Scientist: Our target is the archaeal large ribosomal subunit protein eL20: MSQVKRFRISGEIRKRGENLPFLKEFNAVKSDDAVENLYADLGSRHKARRFEIRVQKVEEVSMGGEQA

The starting binder is a nanobody: EVQLLESGGGEVQPGGSLRLSCAASGFISNFALSSWYRQAPGKQREWVSTIIDDGTTFYAESVKGRFTISRDNAKNTLYLQMSSLRAEDTAVYYCAKVAKSEGYVEGDDYEYWGQGTLVTVKP

Structure prediction before any mutation:
Amino acid sequence: MSQVKRFRISGEIRKRGENLPFLKEFNAVKSDDAVENLYADLGSRHKARRFEIRVQKVEEVSMGGEQA
Amino acid sequence: EVQLLESGGGEVQPGGSLRLSCAASGFISNFALSSWYRQAPGKQREWVSTIIDDGTTFYAESVKGRFTISRDNAKNTLYLQMSSLRAEDTAVYYCAKVAKSEGYVEGDDYEYWGQGTLVTVKP
């Protein structure tokens, strides 16, 4: 079965003349799922719309602290 | 107890170059986000550039292609290499850092700030 992985996502929220760089990590089965979690989180915390979020890098990283 | 000390500011002619340094002291040697901000007289502090702990860099559009952020982890020092300097780059430059891996700050709400170093681009 698919294994949960840890993804590190970096980028910036870009609003007219304002940039807010971010680095966040999410546990997900696929990188697409991690990116969707990012959008939901930034939308909830900062009311950022998808077109305002520039994802620069999505990287699978070592699974630290995830339970089996 | 973490202290940030900027250096390398000064006066420079238009088109010139400077390298700013920000040495971090204290027990923290890894920062999730390290950023440069600047504040020109009569203006609000503005974001310039950020480097993330994995080496990913971001730049404000006004400095992209002219400024380069980098770091030396062995010296716990952040750098800003500035080139093709213009009068509008005149400002006090501040370094700012966040130690947590979730490097998501609102505006300029960073954990640690330096005292600033003045860069003046002469007419």

What does the site look like?

Colleague: Target strands supply hydrophobic Leu20, Pro21, Phe22 and Leu23 amid charged residues such as Arg6, Arg8, Lys24, Glu25 and Lys57. Its helical part adds Asp41, Leu42, Arg45 and His46. Numbering runs sequentially along each chain, without an antibody scheme. All structures and binding effects we discuss are computed, not measured.

Scientist: The starting binder has no reliable pose, so its contacts are unknown. Does T56I/E106R cost us anything in binding?

Colleague: No cost; predicted binding holds. The mutant cannot be placed reliably either. The start remains our reference, the best design so far, on which each mutant is built.

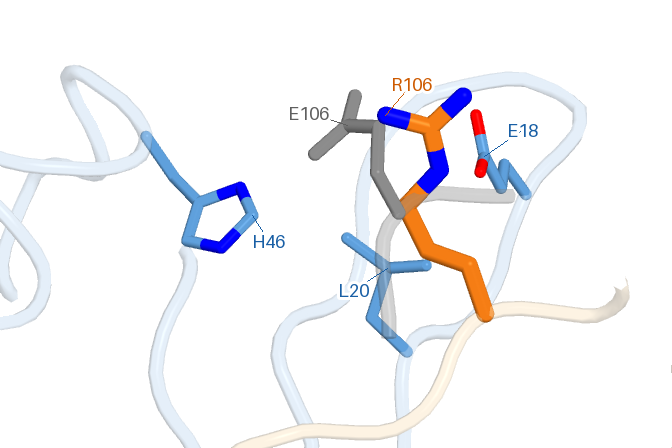
E106R near target Glu18, Leu20 and His46, with the old side chain gray, the new one orange and target residues blue. The close-ups each come from a single predicted structure, whose polar contacts are dashed; the text goes by what most predictions agree on, which may be fewer bonds.

Scientist: Does D54S/V105A leave affinity intact?

Colleague: Yes, predicted affinity is about the same. Binder Ser54 grazes target Arg8, while Ala105 rests against target Leu20 and Pro21, with a backbone hydrogen bond to the latter. Those contacts bring no clear gain, so the reference stays.

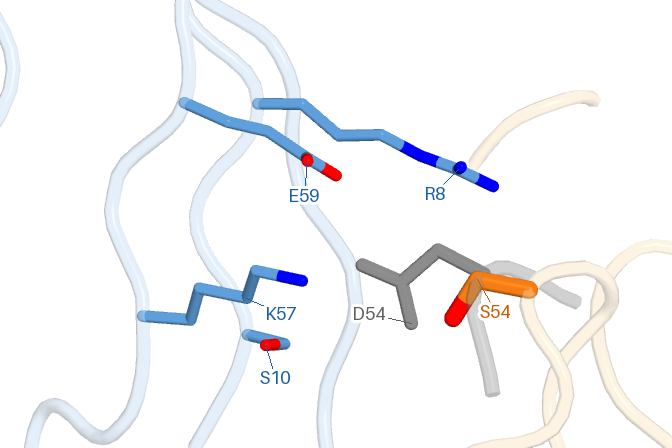
D54S beside target Arg8, Ser10, Lys57 and Glu59.

Scientist: Say we engineer in F58Y/E106D. Gain, loss, or no real change?

Colleague: No real change is predicted. Both mutations are conservative, and there is no dependable pose to interpret. Neither is kept.

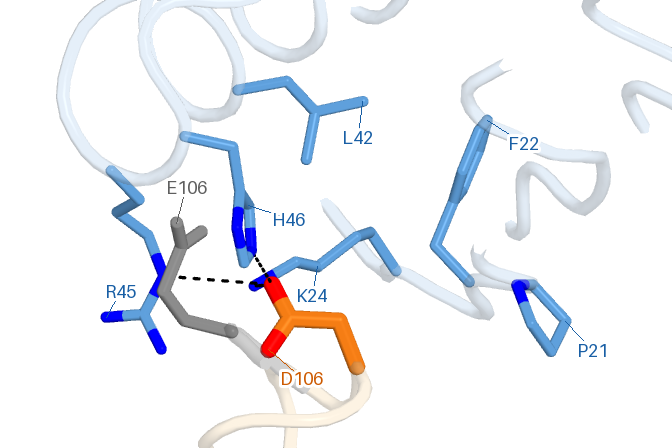
E106D, with the old binder laid onto the new pose, near target Phe22, Lys24 and Arg45.

Scientist: What is your verdict on G103T/V105A/G107E, all in CDR3: a help, a hindrance, or neither?

Colleague: A help to predicted binding, and this becomes the reference. Binder Thr103 and Ala105 form backbone-to-backbone hydrogen bonds with target Leu23 and Pro21, respectively, as paired strands do. Ala105 also packs against that proline, while binder Glu107 has no steady partner. Replacing two flexible glycines may stabilize the pairing, but no single mutation can be credited.

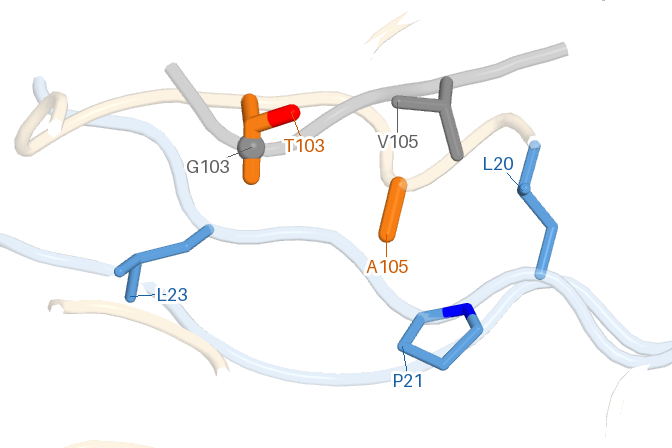
G103T/V105A alongside target Leu20, Pro21 and Leu23.

Scientist: In CDR2, Asp54 forms a salt bridge with target Lys57 but lies near target Glu59, and Thr56 touches target Gln56. Is binding lower or higher after D54S/T56I?

Colleague: Neither; it is predicted to be essentially the same, so the reference stands. Ile56 reaches target Gln56 and Lys57, and Ser54 just brushes target Glu59. Added packing and reduced repulsion may offset the lost bridge.

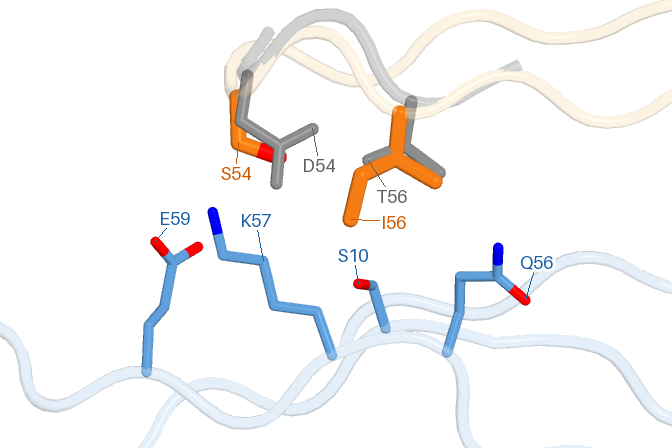
D54S/T56I near target Gln56, Lys57 and Glu59.

Scientist: Binder Thr50 and Ala105 touch target Pro21, and Thr56 meets target Gln56. Binder Tyr104 lies against target Lys24, Leu42, Arg45 and His46, hydrogen-bonding to Asp41. Does T50L/T56W/Y104D/A105L cost us anything?

Colleague: Yes, predicted binding falls sharply, and we discard it. No reliable pose remains. Swapping a well-packed ring for a short, charged aspartate is a plausible cause, though the three larger side chains could also crowd the interface.

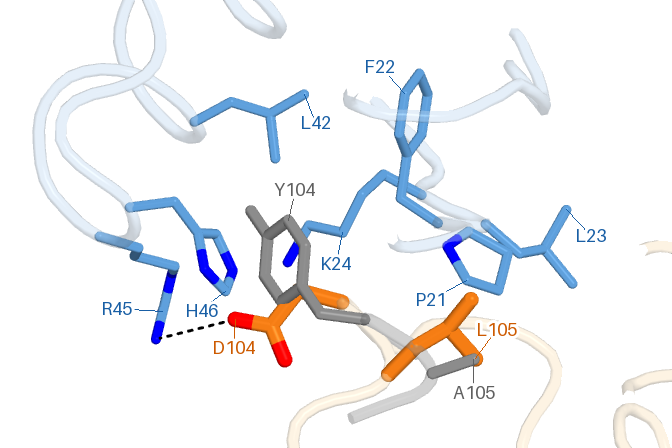
Y104D/A105L with target Pro21, Lys24, Leu42 and His46.

Scientist: Binder Asp54 pairs with target Lys57, Ser101 skims target Arg8, Leu23 and Glu25, and Ala105 bonds to target Pro21. Does D54Y/S101M/A105F leave affinity intact?

Colleague: No, predicted affinity drops, so the reference stays. Tyr54 has no steady partner, and Met101 reaches target Gln67. Phe105 touches target Pro21 and Phe22 but lacks the backbone bond, and binder Asp53 loses its salt bridge to target Arg8. The extra bulk may displace the loops.

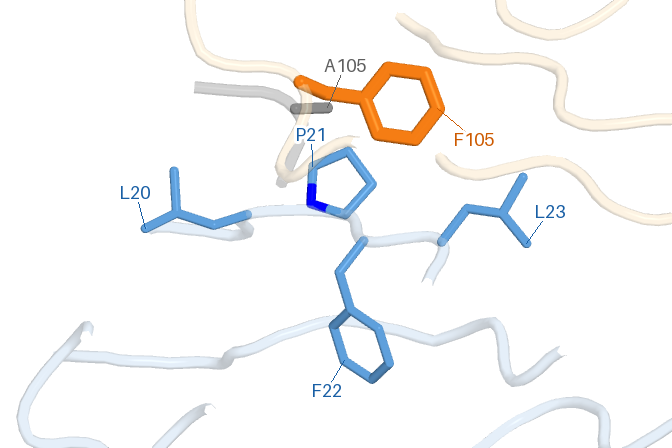
A105F beside target Leu20, Pro21, Phe22 and Leu23.

Scientist: Binder Thr56 touches target Gln56, while Asp109 in CDR3 has no lasting contact. Say we introduce T56I/D109M. Gain, loss, or no real change?

Colleague: A predicted gain, giving a new reference. Ile56 packs against target Gln56 and Lys57, whose side-chain carbons can suit a hydrophobic neighbor, and binder Tyr104 picks up target Leu20. However, Met109 makes no steady contact, and Ile56 packs similarly in D54S/T56I without a gain, so the contacts only partly explain this.

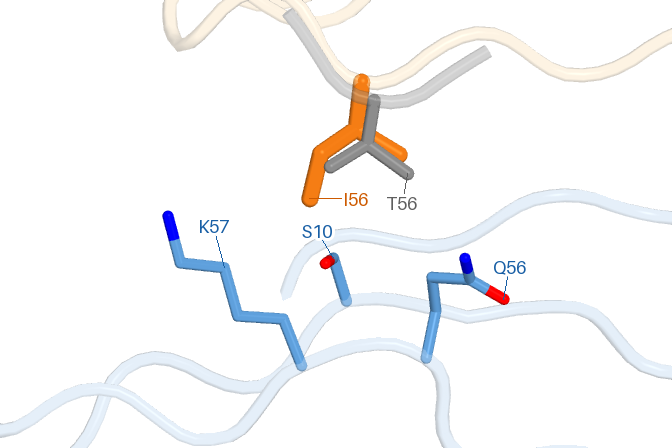
T56I near target Ser10, Gln56 and Lys57.

Scientist: Binder Thr103 and Ala105 pair with the target backbone, while binder Leu33 and Met109 lack steady partners. Is L33M/T103G/A105V/M109D a help, a hindrance, or neither?

Colleague: A major hindrance in the prediction, and it is dropped. Met33 reaches target Phe22 and Leu23, but binder Gly103 and Val105 make only glancing contacts, and both backbone bonds vanish. Losing that pairing probably outweighs the new packing.

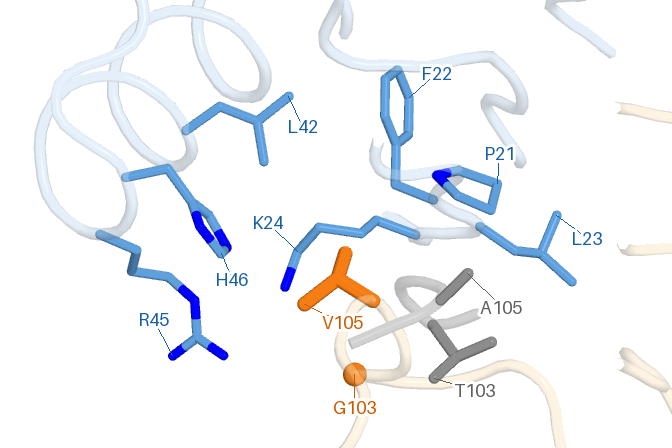
T103G/A105V, with the old binder laid onto the new pose, near target Pro21, Leu23 and Lys24.

Scientist: Binder Ile56 meets target Gln56 and Lys57, Ala105 holds target Pro21, and binder Lys100 has no regular partner. Is binding lower or higher after I56T/K100R/A105V?

Colleague: Much lower, as modelled, so the reference stands. Thr56 only grazes target Gln56, and binder Arg100 and Val105 make no steady contact. Binder Tyr104 also loses target Leu20 and Phe22. Branched valine may fit the paired backbone poorly, though it is not changed alone.

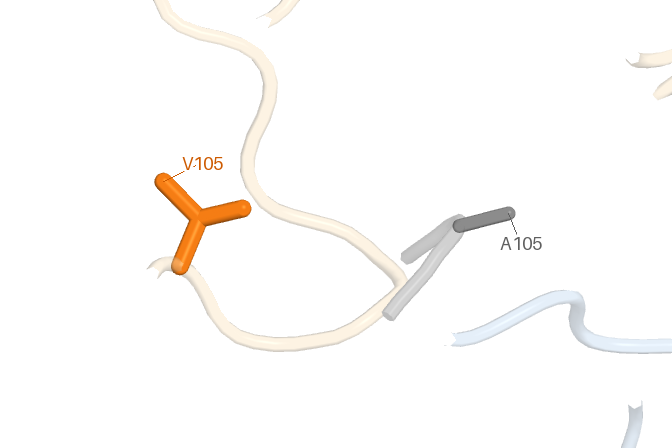
A105V, with the old binder laid onto the new pose and no target residue close enough to draw.

Scientist: Binder Phe58 covers target Gly11, Glu12, Pro21 and Gln56. Binder Glu102 bridges to target Arg6 and bonds to the backbone of target Glu25, while Tyr104 spans the target's strand and helix. Does F58W/E102M/Y104V cost us anything?

Colleague: Yes, a great deal of predicted binding, so none is kept. Trp58 retains most of the packing and hydrogen-bonds to target Gln56. Binder Met102 loses both polar links, and Val104 touches only target Phe22 and His46. The missing carboxylate and ring are the likely causes.

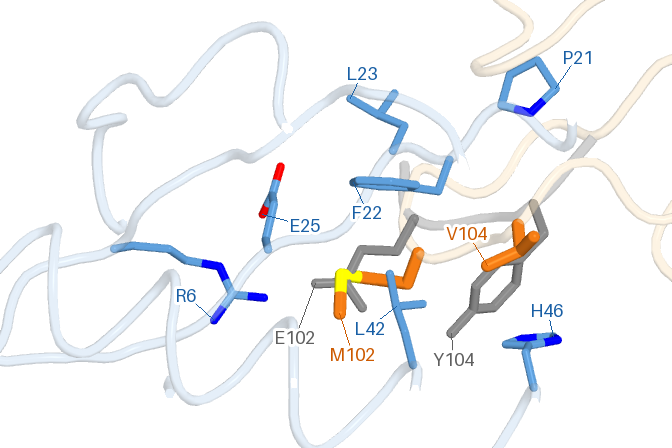
E102M/Y104V with target Arg6, Phe22, Glu25 and His46.

Scientist: Binder Asp53 pairs with target Arg8, and Phe58 covers the patch around target Glu12 and Pro21. Does D53E/F58E leave affinity intact?

Colleague: No, computed affinity drops steeply, and the reference stays. The binder has no trustworthy placement. Glu58 would replace aromatic packing with a negative charge near target Glu12, and the binder's longer Glu53 might misalign its salt bridge.

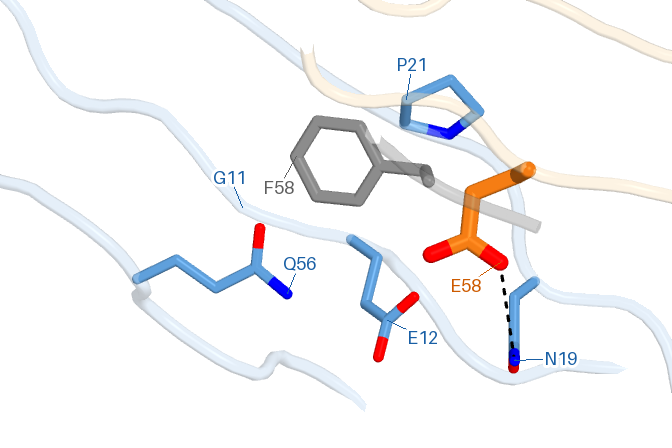
F58E near target Gly11, Glu12, Pro21 and Gln56.

Scientist: Binder Asp54 and Glu102 bridge to target Lys57 and Arg6, and Tyr104 nestles by target Phe22 and Leu42. Say we make D54E/E102Y/Y104W. Gain, loss, or no real change?

Colleague: A large predicted loss, so we set it aside. Without a reliable pose, the reason is tentative: tryptophan may be too big for the tyrosine's niche, and binder Tyr102 cannot form a salt bridge.

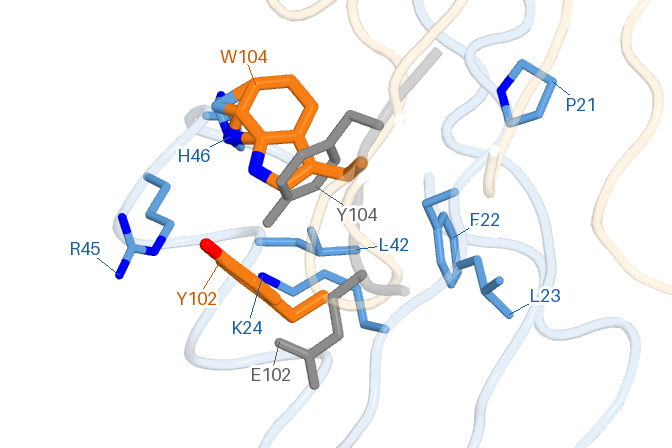
E102Y/Y104W with target Phe22, Lys24, Leu42 and His46.

Scientist: Binder Asp53 pairs with target Arg8, and Tyr104 hydrogen-bonds to target Asp41 and Arg45. Your verdict on D53G/Y104F: help, hindrance, or neither?

Colleague: A hindrance to predicted binding, and it is not kept. Binder Phe104 preserves most of the ring's packing but loses those hydrogen bonds, while Gly53 gives up the bridge to target Arg8. Binder Tyr59 also loses its backbone bond to target Asn19. Any of these losses could contribute.

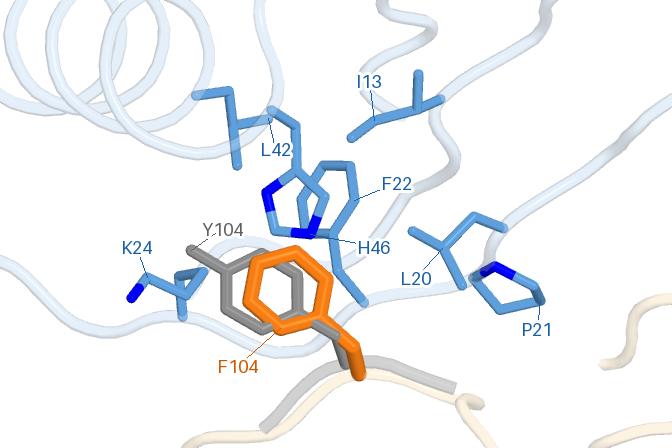
Y104F among target Leu20, Phe22, Lys24, Leu42 and His46.

Scientist: Binder Asp54 sits by target Lys57 and Glu59, Ser101 skims target Leu23 and Glu25, and Glu106 rests on target Leu20. Binder Val98 has no steady contact. Is binding lower or higher after D54S/V98T/S101T/E106R?

Colleague: Higher, by prediction, and this becomes the reference. Thr101 hydrogen-bonds to target Glu25, and binder Thr103 gains packing against target Leu23. Binder Tyr104 now bonds to target His46, giving up its bond to target Asp41 and packing against Arg45. Binder Ser54 and Arg106 touch only lightly, and Thr98 has no steady partner. A better-seated CDR3 may explain the gain, but the four mutations share the credit.

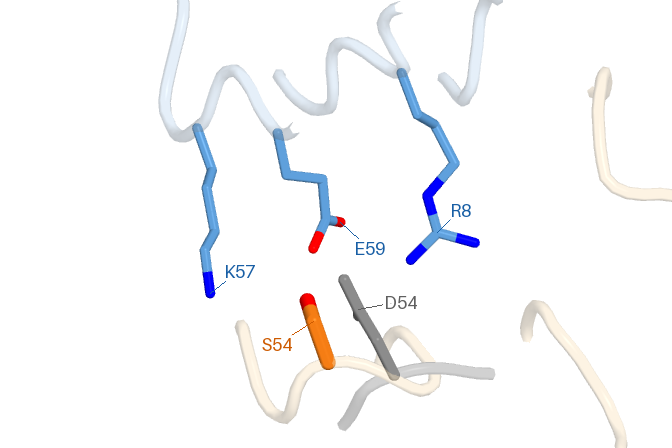
D54S near target Arg8, Lys57 and Glu59.

Scientist: Binder Thr101 bonds to target Glu25, and Thr103 both pairs with and leans on target Leu23. Does T101L/T103S cost us anything?

Colleague: Yes, the predicted loss is large, so the reference holds. Binder Leu101 lacks the hydrogen bond, and Ser103 keeps its backbone bond but loses the packing. Binder Glu102 also releases the backbone of target Glu25. Threonine's combination of hydroxyl and methyl groups may help seat this stretch.

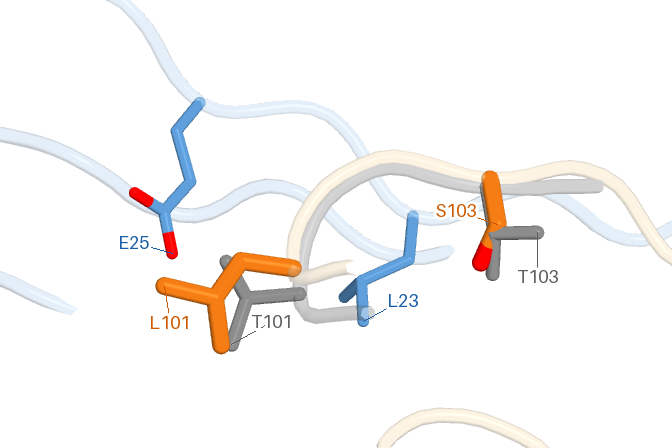
T101L/T103S beside target Leu23 and Glu25.

Scientist: Binder Glu102 engages target Arg6, Lys24 and Glu25, while Arg106 brushes target Leu20 and His46. Does E102F/R106K leave affinity intact?

Colleague: No, expected affinity falls a long way, and we discard it. Lys106 packs against target Leu20, but Phe102 retains only packing with target Lys24. Binder Ile52 and Thr103 both lose packing against target Leu23. A ring probably cannot replace the glutamate's polar links.

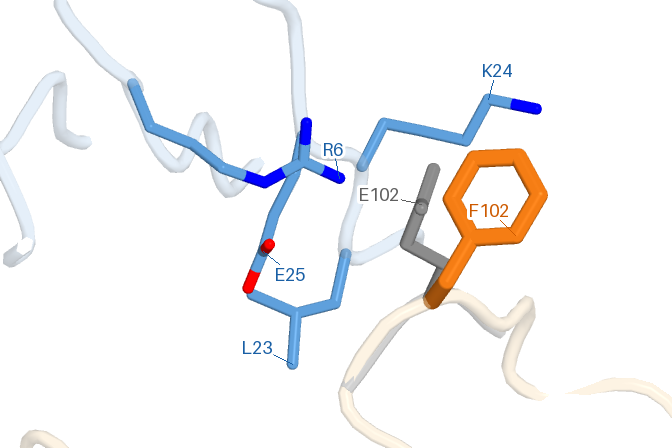
E102F near target Arg6, Leu23, Lys24 and Glu25.

Scientist: Binder Leu33 now touches target Leu23, and binder Thr101, Glu102 and Arg106 sit as just described. Say we build L33M/T101S/E102D/R106E. Gain, loss, or no real change?

Colleague: A predicted loss, leaving the reference in place. Met33 shifts to target Phe22, Ser101 still bonds to target Glu25, and Glu106 meets target Leu20. Asp102 bridges to target Lys24 instead of Arg6 and loses the bond to the target backbone. That suggests reach matters as well as charge, although the other mutations may contribute.

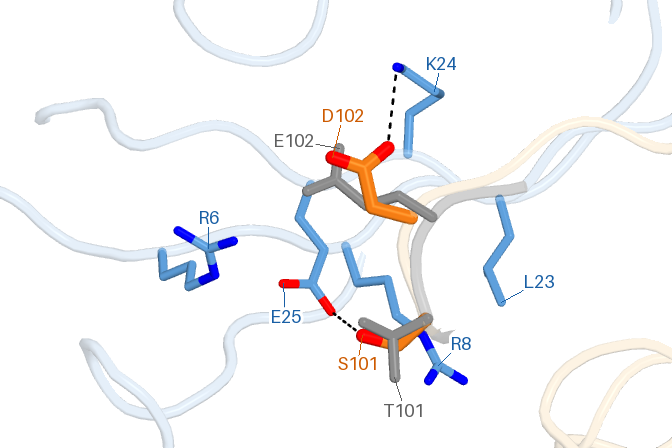
T101S/E102D with target Arg6, Lys24 and Glu25.

Scientist: Ala32 in CDR1 grazes target Leu23, and Ile52 in CDR2 packs against it. Is A32Y/I52Q a help, a hindrance, or neither?

Colleague: A severe hindrance to modelled binding, so it is dropped. Tyr32 meets target Arg8, and Gln52 hydrogen-bonds to target Ser10 and the Phe22 backbone. Yet binder positions 52 and 103 stop packing against target Leu23, and Thr101 loses its bond to target Glu25. New polar contacts apparently do not repay those losses.

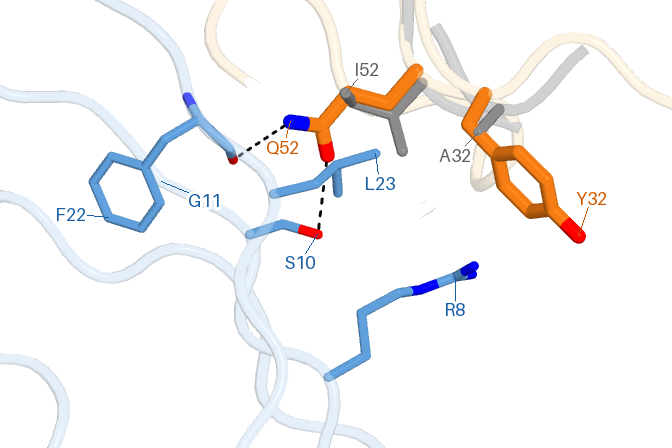
A32Y/I52Q near target Arg8, Ser10, Phe22 and Leu23.

Scientist: Which design comes out best overall?

Colleague: The one carrying D54S/T56I/V98T/S101T/G103T/V105A/E106R/G107E/D109M. It is predicted to bind far better than the start, with moderate confidence in its interface. Its sequence is: EVQLLESGGGEVQPGGSLRLSCAASGFISNFALSSWYRQAPGKQREWVSTIIDSGITFYAESVKGRFTISRDNAKNTLYLQMSSLRAEDTAVYYCAKTAKTETYAREDMYEYWGQGTLVTVKP

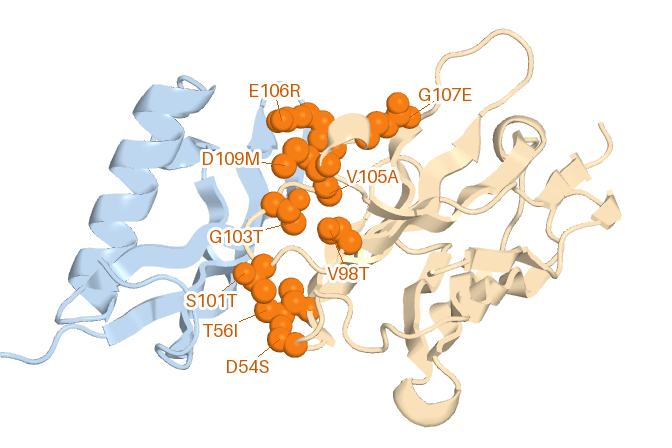
The whole final complex, with the target pale blue, the binder pale orange and side chains that differ from the start as orange spheres.

Scientist: So what does this target want from a binder?

Colleague: The predictions favor a CDR3 that pairs with the target backbone at Pro21 and Leu23, using threonine at binder position 103 and a small alanine at 105. Between them, Tyr104 offers a ring to target Leu20, Phe22 and Leu42, and hydrogen-bonds to target Lys24 and His46. Binder Glu102 has the charge and length for target Arg6, and Thr101 offers a hydroxyl to target Glu25.

Outside CDR3, they favor hydrophobic Leu33 and Ile52 against target Leu23, acidic Asp53 by target Arg8, Ile56 against target Gln56 and Lys57, and aromatic Phe58 and framework Trp47 over target Pro21.

Since the mutations come in groups, individual preferences are inferences. Still, the predictions argue against binder residues larger than alanine at 105, glycine or serine at 103, a polar side chain at 52, an acid at 58, and replacing Glu102 or Tyr104, even with close chemical relatives.